A tryptophan near the start of the chain marks this site on the putative arsenical resistance operon repressor from Archaeoglobi. The binder is a helical minibinder of 66 residues. Every structure and outcome here is computed, with nothing measured in a lab.

Target sequence: MSLEEWIKADSLEKADEYHKRYNYAVTNPVRRKILRMLDKGRSEEEIMQTLSLSKKQLDYHLKVLEAGFCIERVGERWVVTDAGKIVDKIRG

Starting binder: SELDDDLRRLLKFALIYYKYFGHKMSEEDKRQIREIAEKVKGGLSDEEKERNIDILVRILRKQMNQ

In silico complex, binder last:
């Protein structure tokens, strides 16, 4: 995540929106487990099996994490961002 | 190296919160963020990195829980 994305003239409103999306994404303990597994290089199939999620449930969680800036799509893979990598420390 | 990465990421986020939400942060928390940002420029031992990580985690947890 780059500071350039947060440097805008009217960014107080955007910063508040960003905080809310990030907080919503990471407050759910299932999504925090998904982040940990992605950051360790686990496949989506492993995540579904371990957390007892259907593909539809996992896809929903991944979209929420993306909207919360925790992951980004790189090719056909999800990559955990800097914002996503610190979640385990700040939400526990 | 993992300590370096964790400290950098946490400080980056703390500085973003300082810039946009500093009016909602205590003066002591803001002071600690400024001090850590200055100390990082001079290099830190692993023990200092761990202490500063703990400080930043505590500050950011307050922001996330509000």
């Amino acid at each position: 995540m780059s500071l350039e994305e947060w440097i805008k003239a009217d960014s107080l409103e955007k910063a508040d929106e960003y905080h809310k999306r990030y907080n919503y994404a990471v407050t759910n303990p299932v999504r925090r487990k998904i982040l940990r597994m992605l950051d360790k290089g686990r496949s989506e199939e492993e995540i579904m099996q371990t957390l007892s999620l259907s593909k539809k449930q996992l896809d929903y969680h991944l979209k929420v994490l993306e909207a919360g800036f925790c992951i980004e799509r790189v090719g056909e893979r999800w990559v955990v961002t800097d914002a996503g990598k610190i979640v385990d420390k700040i939400r526990g | 190296s993992e300590l370096d990465d964790d400290l950098r990421r946490l400080l980056k986020f703390a500085l973003i919160y300082y810039k946009y939400f500093g009016h909602k942060m205590s003066e002591e928390d803001k002071r600690q963020i400024r001090e850590i940002a200055e100390k990082v420029k001079g290099g830190l031992s692993d023990e200092e990195k761990e202490r500063n990580i703990d400080i930043l985690v505590r500050i950011l947890r307050k922001q996330m829980n509000q």

Each variant makes substitutions in the template, meaning the best binder design so far.

## Variant 1: position 21

How does F to V at position 21 compare with the template?

Result: It is predicted to underperform and is dropped. Binder F21, in helix 1, rests against target A15, D16 and H19. Valine keeps no steady contact, probably because it is too short.

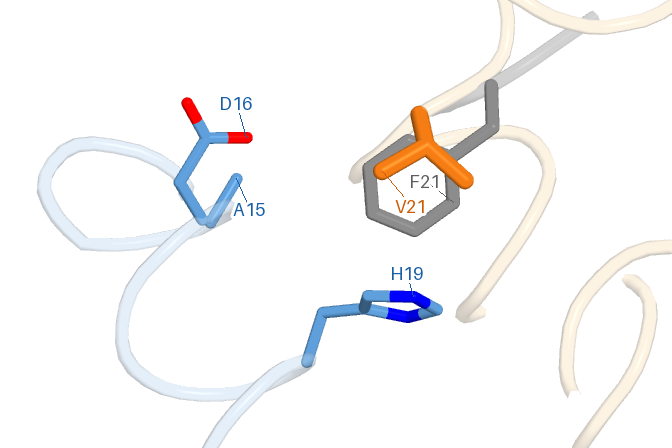
F (gray) to V (orange) at position 21, with target A15, D16 and H19 in blue. In every panel, a dashed line is a polar contact in that particular model; the discussion ignores those that don't recur across predictions.

## Variant 2: position 61

Should R to V at position 61 go into affinity maturation?

Result: No; it seems to undermine predicted binding. Binder R61, in helix 3, hydrogen-bonds to the target's K89 backbone and touches its I90. A valine side chain cannot donate that bond, but the variant's placement is too uncertain to confirm this explanation.

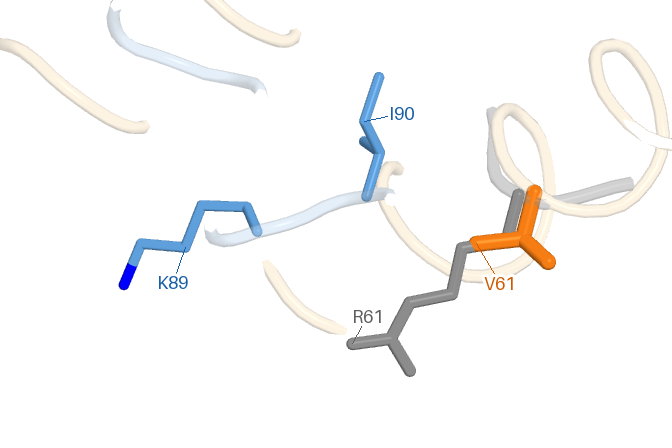
R to V at position 61, with target K89 and I90.

## Variant 3: position 57

With V to Q at position 57, does the binder hold on differently?

Result: Yes, its modelled hold loosens, so valine stays. This helix 3 position trades packing against target K89 for a hydrogen bond to its backbone. Binder D6 and L10 also lose their packing against target K89 and I86, respectively, which may outweigh the new bond.

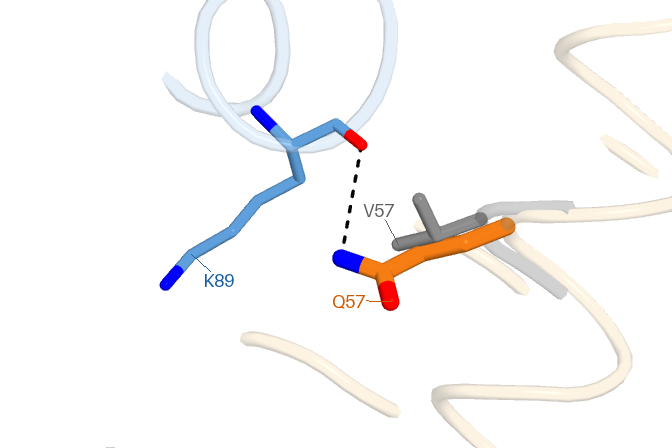
V to Q at position 57, with target K89.

## Variant 4: position 17

Does Y to T at position 17 make a stronger or weaker binder?

Result: Weaker, by prediction, and the template stands. Binder Y17, in helix 1, both leans on and hydrogen-bonds to target H19. Threonine seems too short to do either, and a new contact between binder Y20 and target I7 does not compensate.

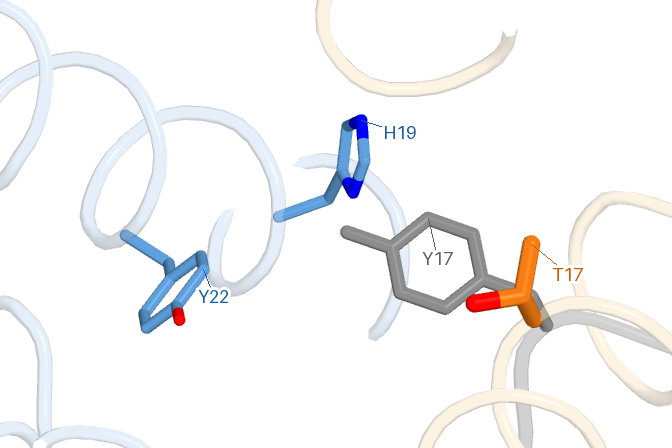
Y to T at position 17, with target H19 and Y22.

## Variant 5: position 9

Would I regret ordering R to I at position 9?

Result: Probably; computed binding gets worse, so arginine stays. Binder R9, in helix 1, lies along target D82, K85 and I86 and forms a salt bridge with D82. Isoleucine still touches D82 and I86, but that bridge disappears, as does the one from binder K12. Pairing with the acid apparently matters more than escaping the like charge of target K85.

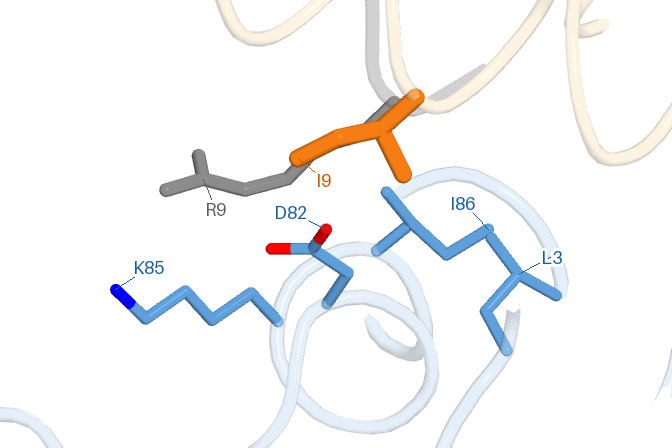
R to I at position 9, with target D82, K85 and I86.

## Variant 6: position 13

How does F to M at position 13 fare against the template?

Result: It is predicted to outperform it by far and becomes the template. Binder F13, in helix 1, contacts target Y22 and I86. Methionine keeps both and adds target W6 and A83, suggesting that a flexible chain fits this hydrophobic patch better than a rigid ring.

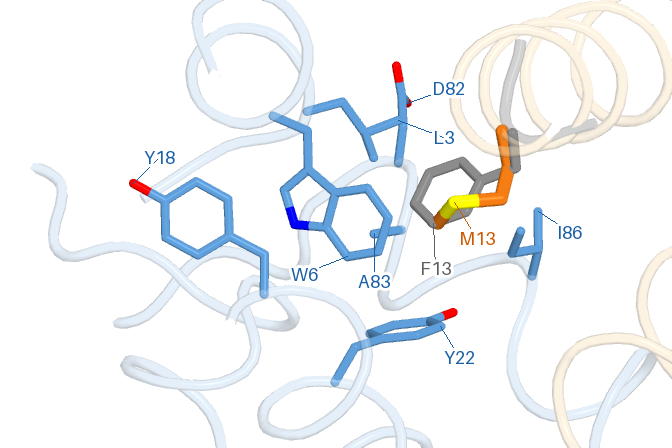
F to M at position 13, with target W6, Y22, A83 and I86.

## Variant 7: position 21

Does F to Y at position 21 belong in affinity maturation?

Result: Yes; it seems to boost predicted binding and is carried forward. Where phenylalanine lies against target A15, D16 and H19, tyrosine touches target L12 and hydrogen-bonds to the A15 and D16 backbones and the D16 side chain. The added hydroxyl probably helps by finding polar partners.

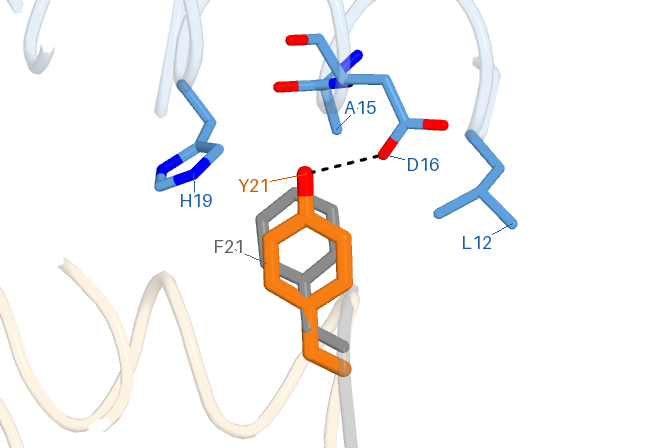
F to Y at position 21, with target L12, A15, D16 and H19.

## Variant 8: position 64

Does M to F at position 64 change the binder's hold?

Result: Yes, it is expected to lose much of its hold, so methionine stays. Binder M64, in helix 3, meets target Y22, N23, I90 and R91. Phenylalanine keeps these and adds target H19, while binder K12 stops packing against target D82. These contacts do not explain so large a decline.

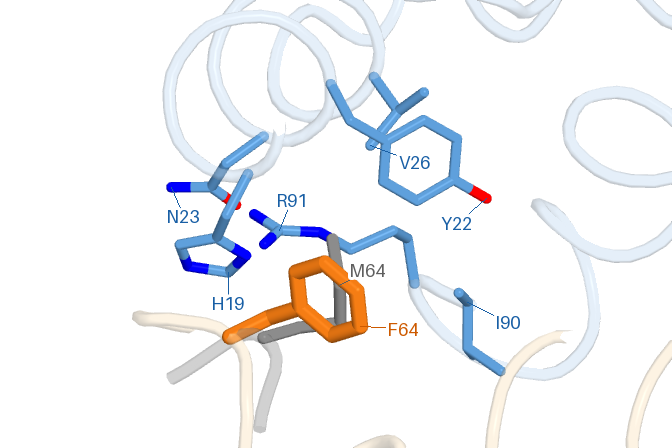
M to F at position 64, with target H19, Y22, N23, I90 and R91.

## Variant 9: position 9

Is the binder stronger or weaker with R to Y at position 9?

Result: Much weaker, as computed, and the variant is dropped. Uncharged tyrosine cannot replace arginine's salt bridge to target D82. That is a plausible cause, although the new contacts cannot be modelled reliably.

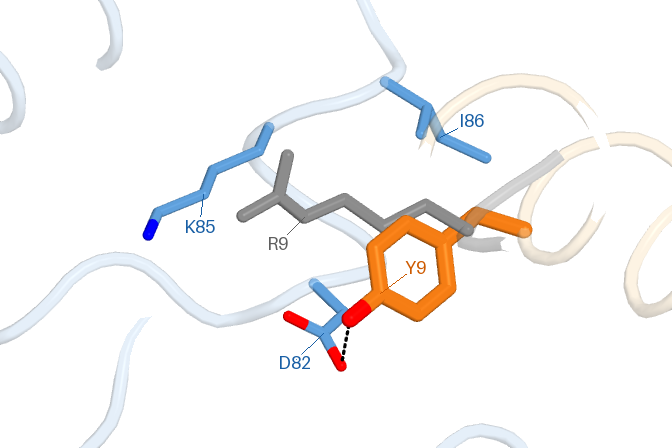
R to Y at position 9, with target D82, K85 and I86.

## Variant 10: positions 18, 21 and 58

Would I regret combining Y to L at position 18, Y to F at position 21 and R to K at position 58?

Result: Probably; predicted binding worsens, and none is kept. Binder positions 18 (helix 1) and 58 (helix 3) have no lasting target contact before or after. Position 21 regains its earlier packing but gives up its hydrogen bonds to target A15 and D16. That makes it the likeliest cause, consistent with variant 7, though the others may contribute.

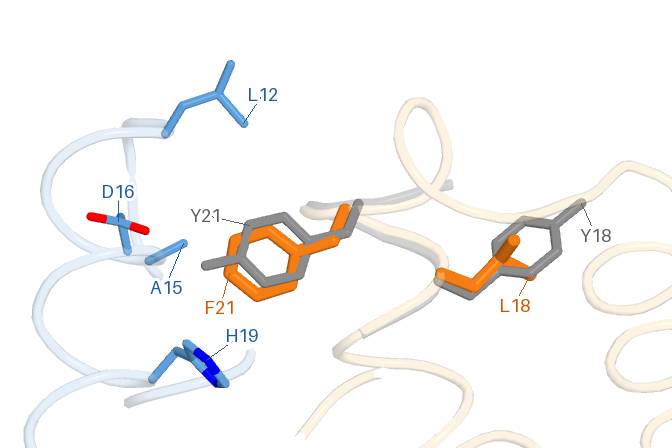
Y to F at position 21 and Y to L at position 18, with target A15, D16 and H19.

## Variant 11: positions 16, 20 and 63

How does combining I to L at position 16, Y to F at position 20 and Q to M at position 63 affect the binder?

Result: It is predicted to outperform the template, and all three are carried forward. In helix 1, position 16 still touches target W6 and I7. Position 20 loses hydrogen bonds to the target's I7 and A9 backbones, but now nestles against I7 as well as A9 and A15. Position 63, in helix 3, only grazes target H19 either way. Binder Y21 also trades its bonds to target D16 for one to target W6. This variant alone cannot assign credit.

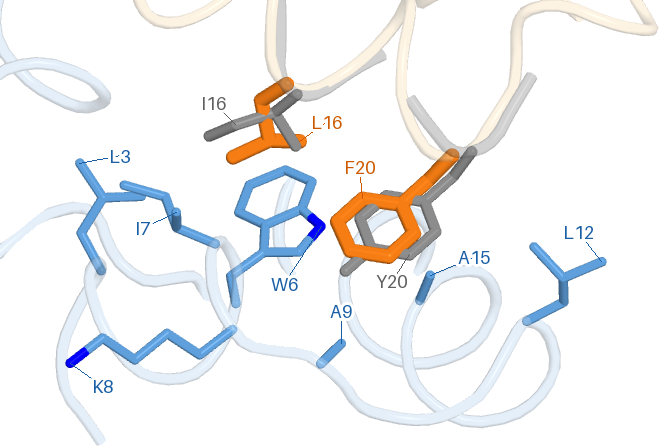
Y to F at position 20 and I to L at position 16, with target W6, I7, A9 and A15.

## Variant 12: position 13

Should affinity maturation include M to V at position 13?

Result: No; modelled binding suffers. Binder M13 now spans target L3, W6, A83 and I86, whereas valine reaches only A83 and I86. It seems too short to bridge the two target helices. Binder Y21 also shifts from target W6 and A15 to D16.

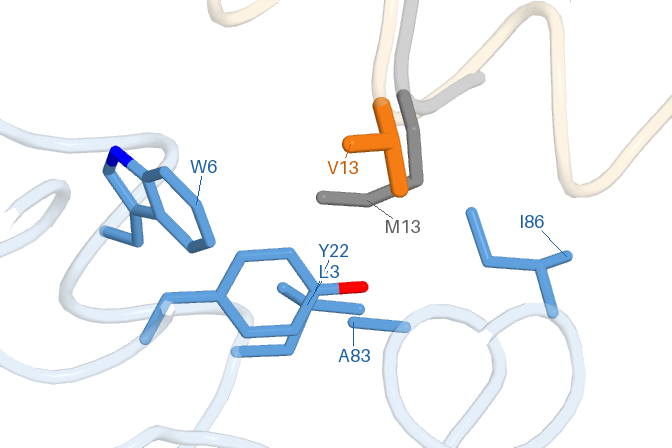
M to V at position 13, with target L3, W6, A83 and I86.

## Variant 13: position 9

With R to L at position 9, is the hold any different?

Result: Yes, the predicted hold is far weaker, so arginine stays. No dependable arrangement emerges for leucine. Like isoleucine and tyrosine, it lacks the charge to pair with target D82, the likely common problem.

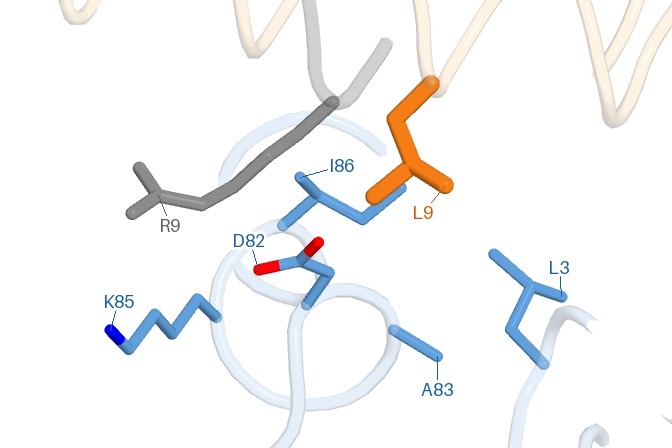
R to L at position 9, with target D82, K85 and I86.

## Variant 14: position 6

Would D to W at position 6 give a stronger or weaker binder?

Result: Neither; predicted binding is comparable, and the template stands. Binder D6, in helix 1, touches target K89 and forms a salt bridge with it. Tryptophan instead lies across target K85, I86 and K89, so broader packing may offset the lost charge pair.

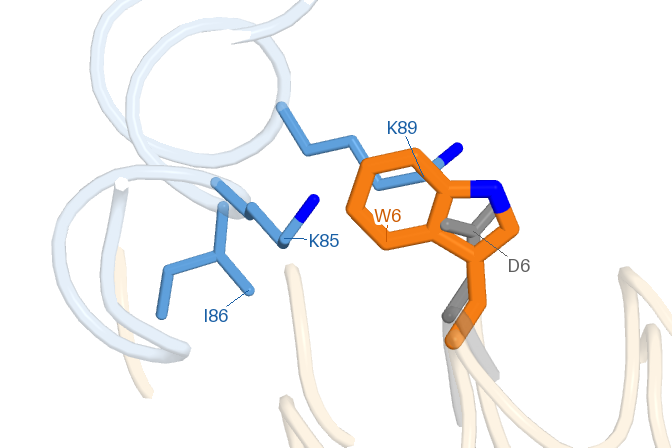
D to W at position 6, with target K85, I86 and K89.

## Variant 15: positions 13, 21 and 23

Would I regret ordering M to L at position 13, Y to F at position 21 and H to Y at position 23 together?

Result: Probably; computed binding gets much worse, and none is kept. Leucine loses target L3 and A83 while gaining Y22, and phenylalanine forfeits hydrogen bonds to target W6 and A15. Position 23, in helix 1, makes no stable contact either way. Binder K12 also loses its salt bridge to target D82. No single substitution can be blamed for the whole decline.

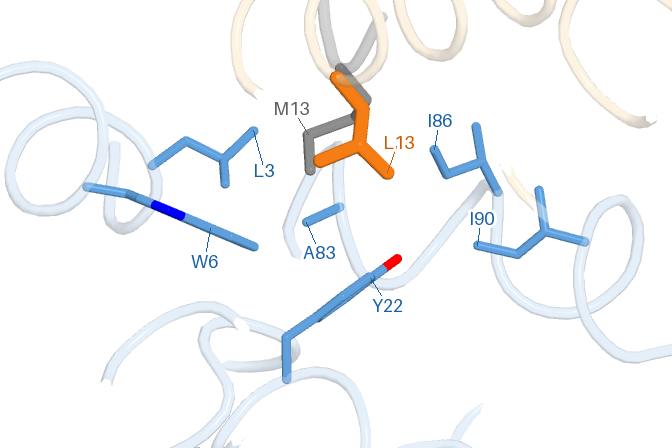
M to L at position 13, with target L3, W6, Y22, A83 and I86.

## Variant 16: position 16

How does L to I at position 16 compare with the template?

Result: It is expected to underperform, so leucine stays. This isolated reversal suggests that leucine contributes to the gain in variant 11. Both isomers touch target W6 and I7, so their own contacts do not explain the difference. Branching nearer the backbone may disturb the local fit, since binder Y21 loses its hydrogen bond to target W6.

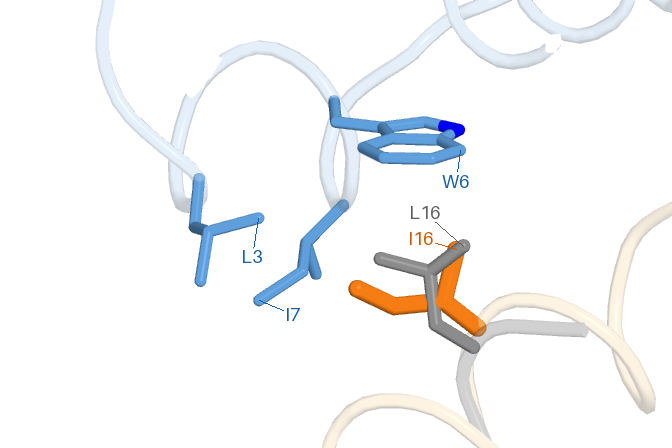
L to I at position 16, with target L3, W6 and I7.

## Variant 17: position 60

Should L to Y at position 60 go into affinity maturation?

Result: No; it seems to undermine predicted binding severely. Binder L60, in helix 3, sits against target I90. Tyrosine adds contact with target Y22 and I86, including a hydrogen bond to Y22, but binder M64 loses target I90. The larger ring may crowd this region.

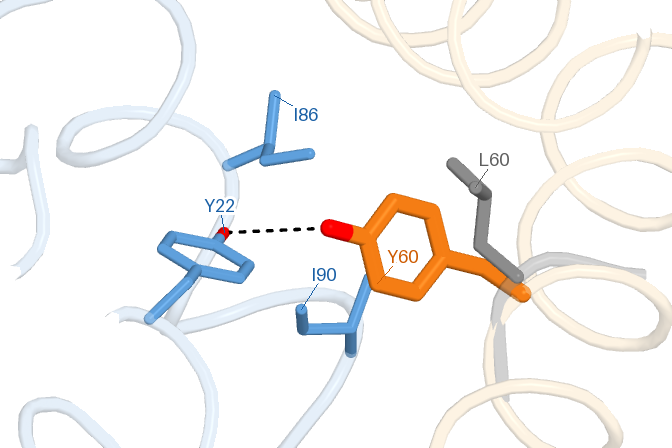
L to Y at position 60, with target Y22, I86 and I90.

## What the predictions favor

The best design is variant 11, predicted to bind far better than the start. It carries the new residues M13, L16, F20, Y21 and M63.

Final binder: SELDDDLRRLLKMALLYYKFYGHKMSEEDKRQIREIAEKVKGGLSDEEKERNIDILVRILRKMMNQ

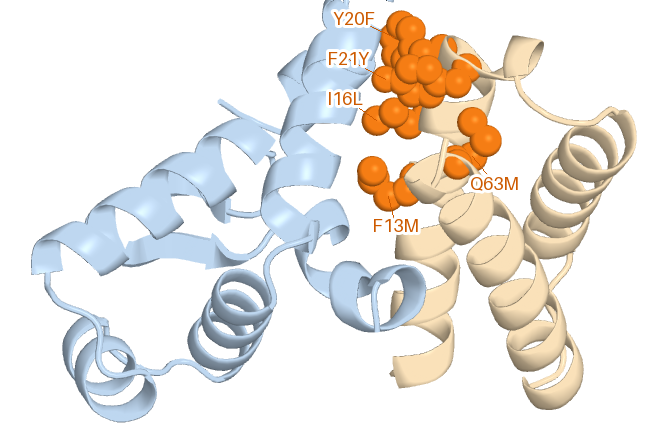
The final complex, with the target pale blue, the binder pale orange and side chains that differ from the start as orange spheres.

On binder helix 1, the predictions favor positively charged R9 beside target D82, flexible M13 spanning target L3, W6, A83 and I86, and leucine at position 16 against target W6 and I7. Positions 17 and 21 do best with tyrosines, which combine packing with hydrogen bonds around target W6, A15 and H19. Binder F20 and M63 are never tested alone, and position 6 accepts aspartate or tryptophan.

On helix 3, they favor compact V57, aliphatic L60, hydrogen-bonding R61 and flexible M64 around target K89 and I90.

They argue against removing the charge at position 9, shortening the side chains at 13, 17, 21 or 61, and placing aromatic rings at 13, 60 or 64. On this target, an extra contact or hydrogen bond does not by itself mean better predicted binding.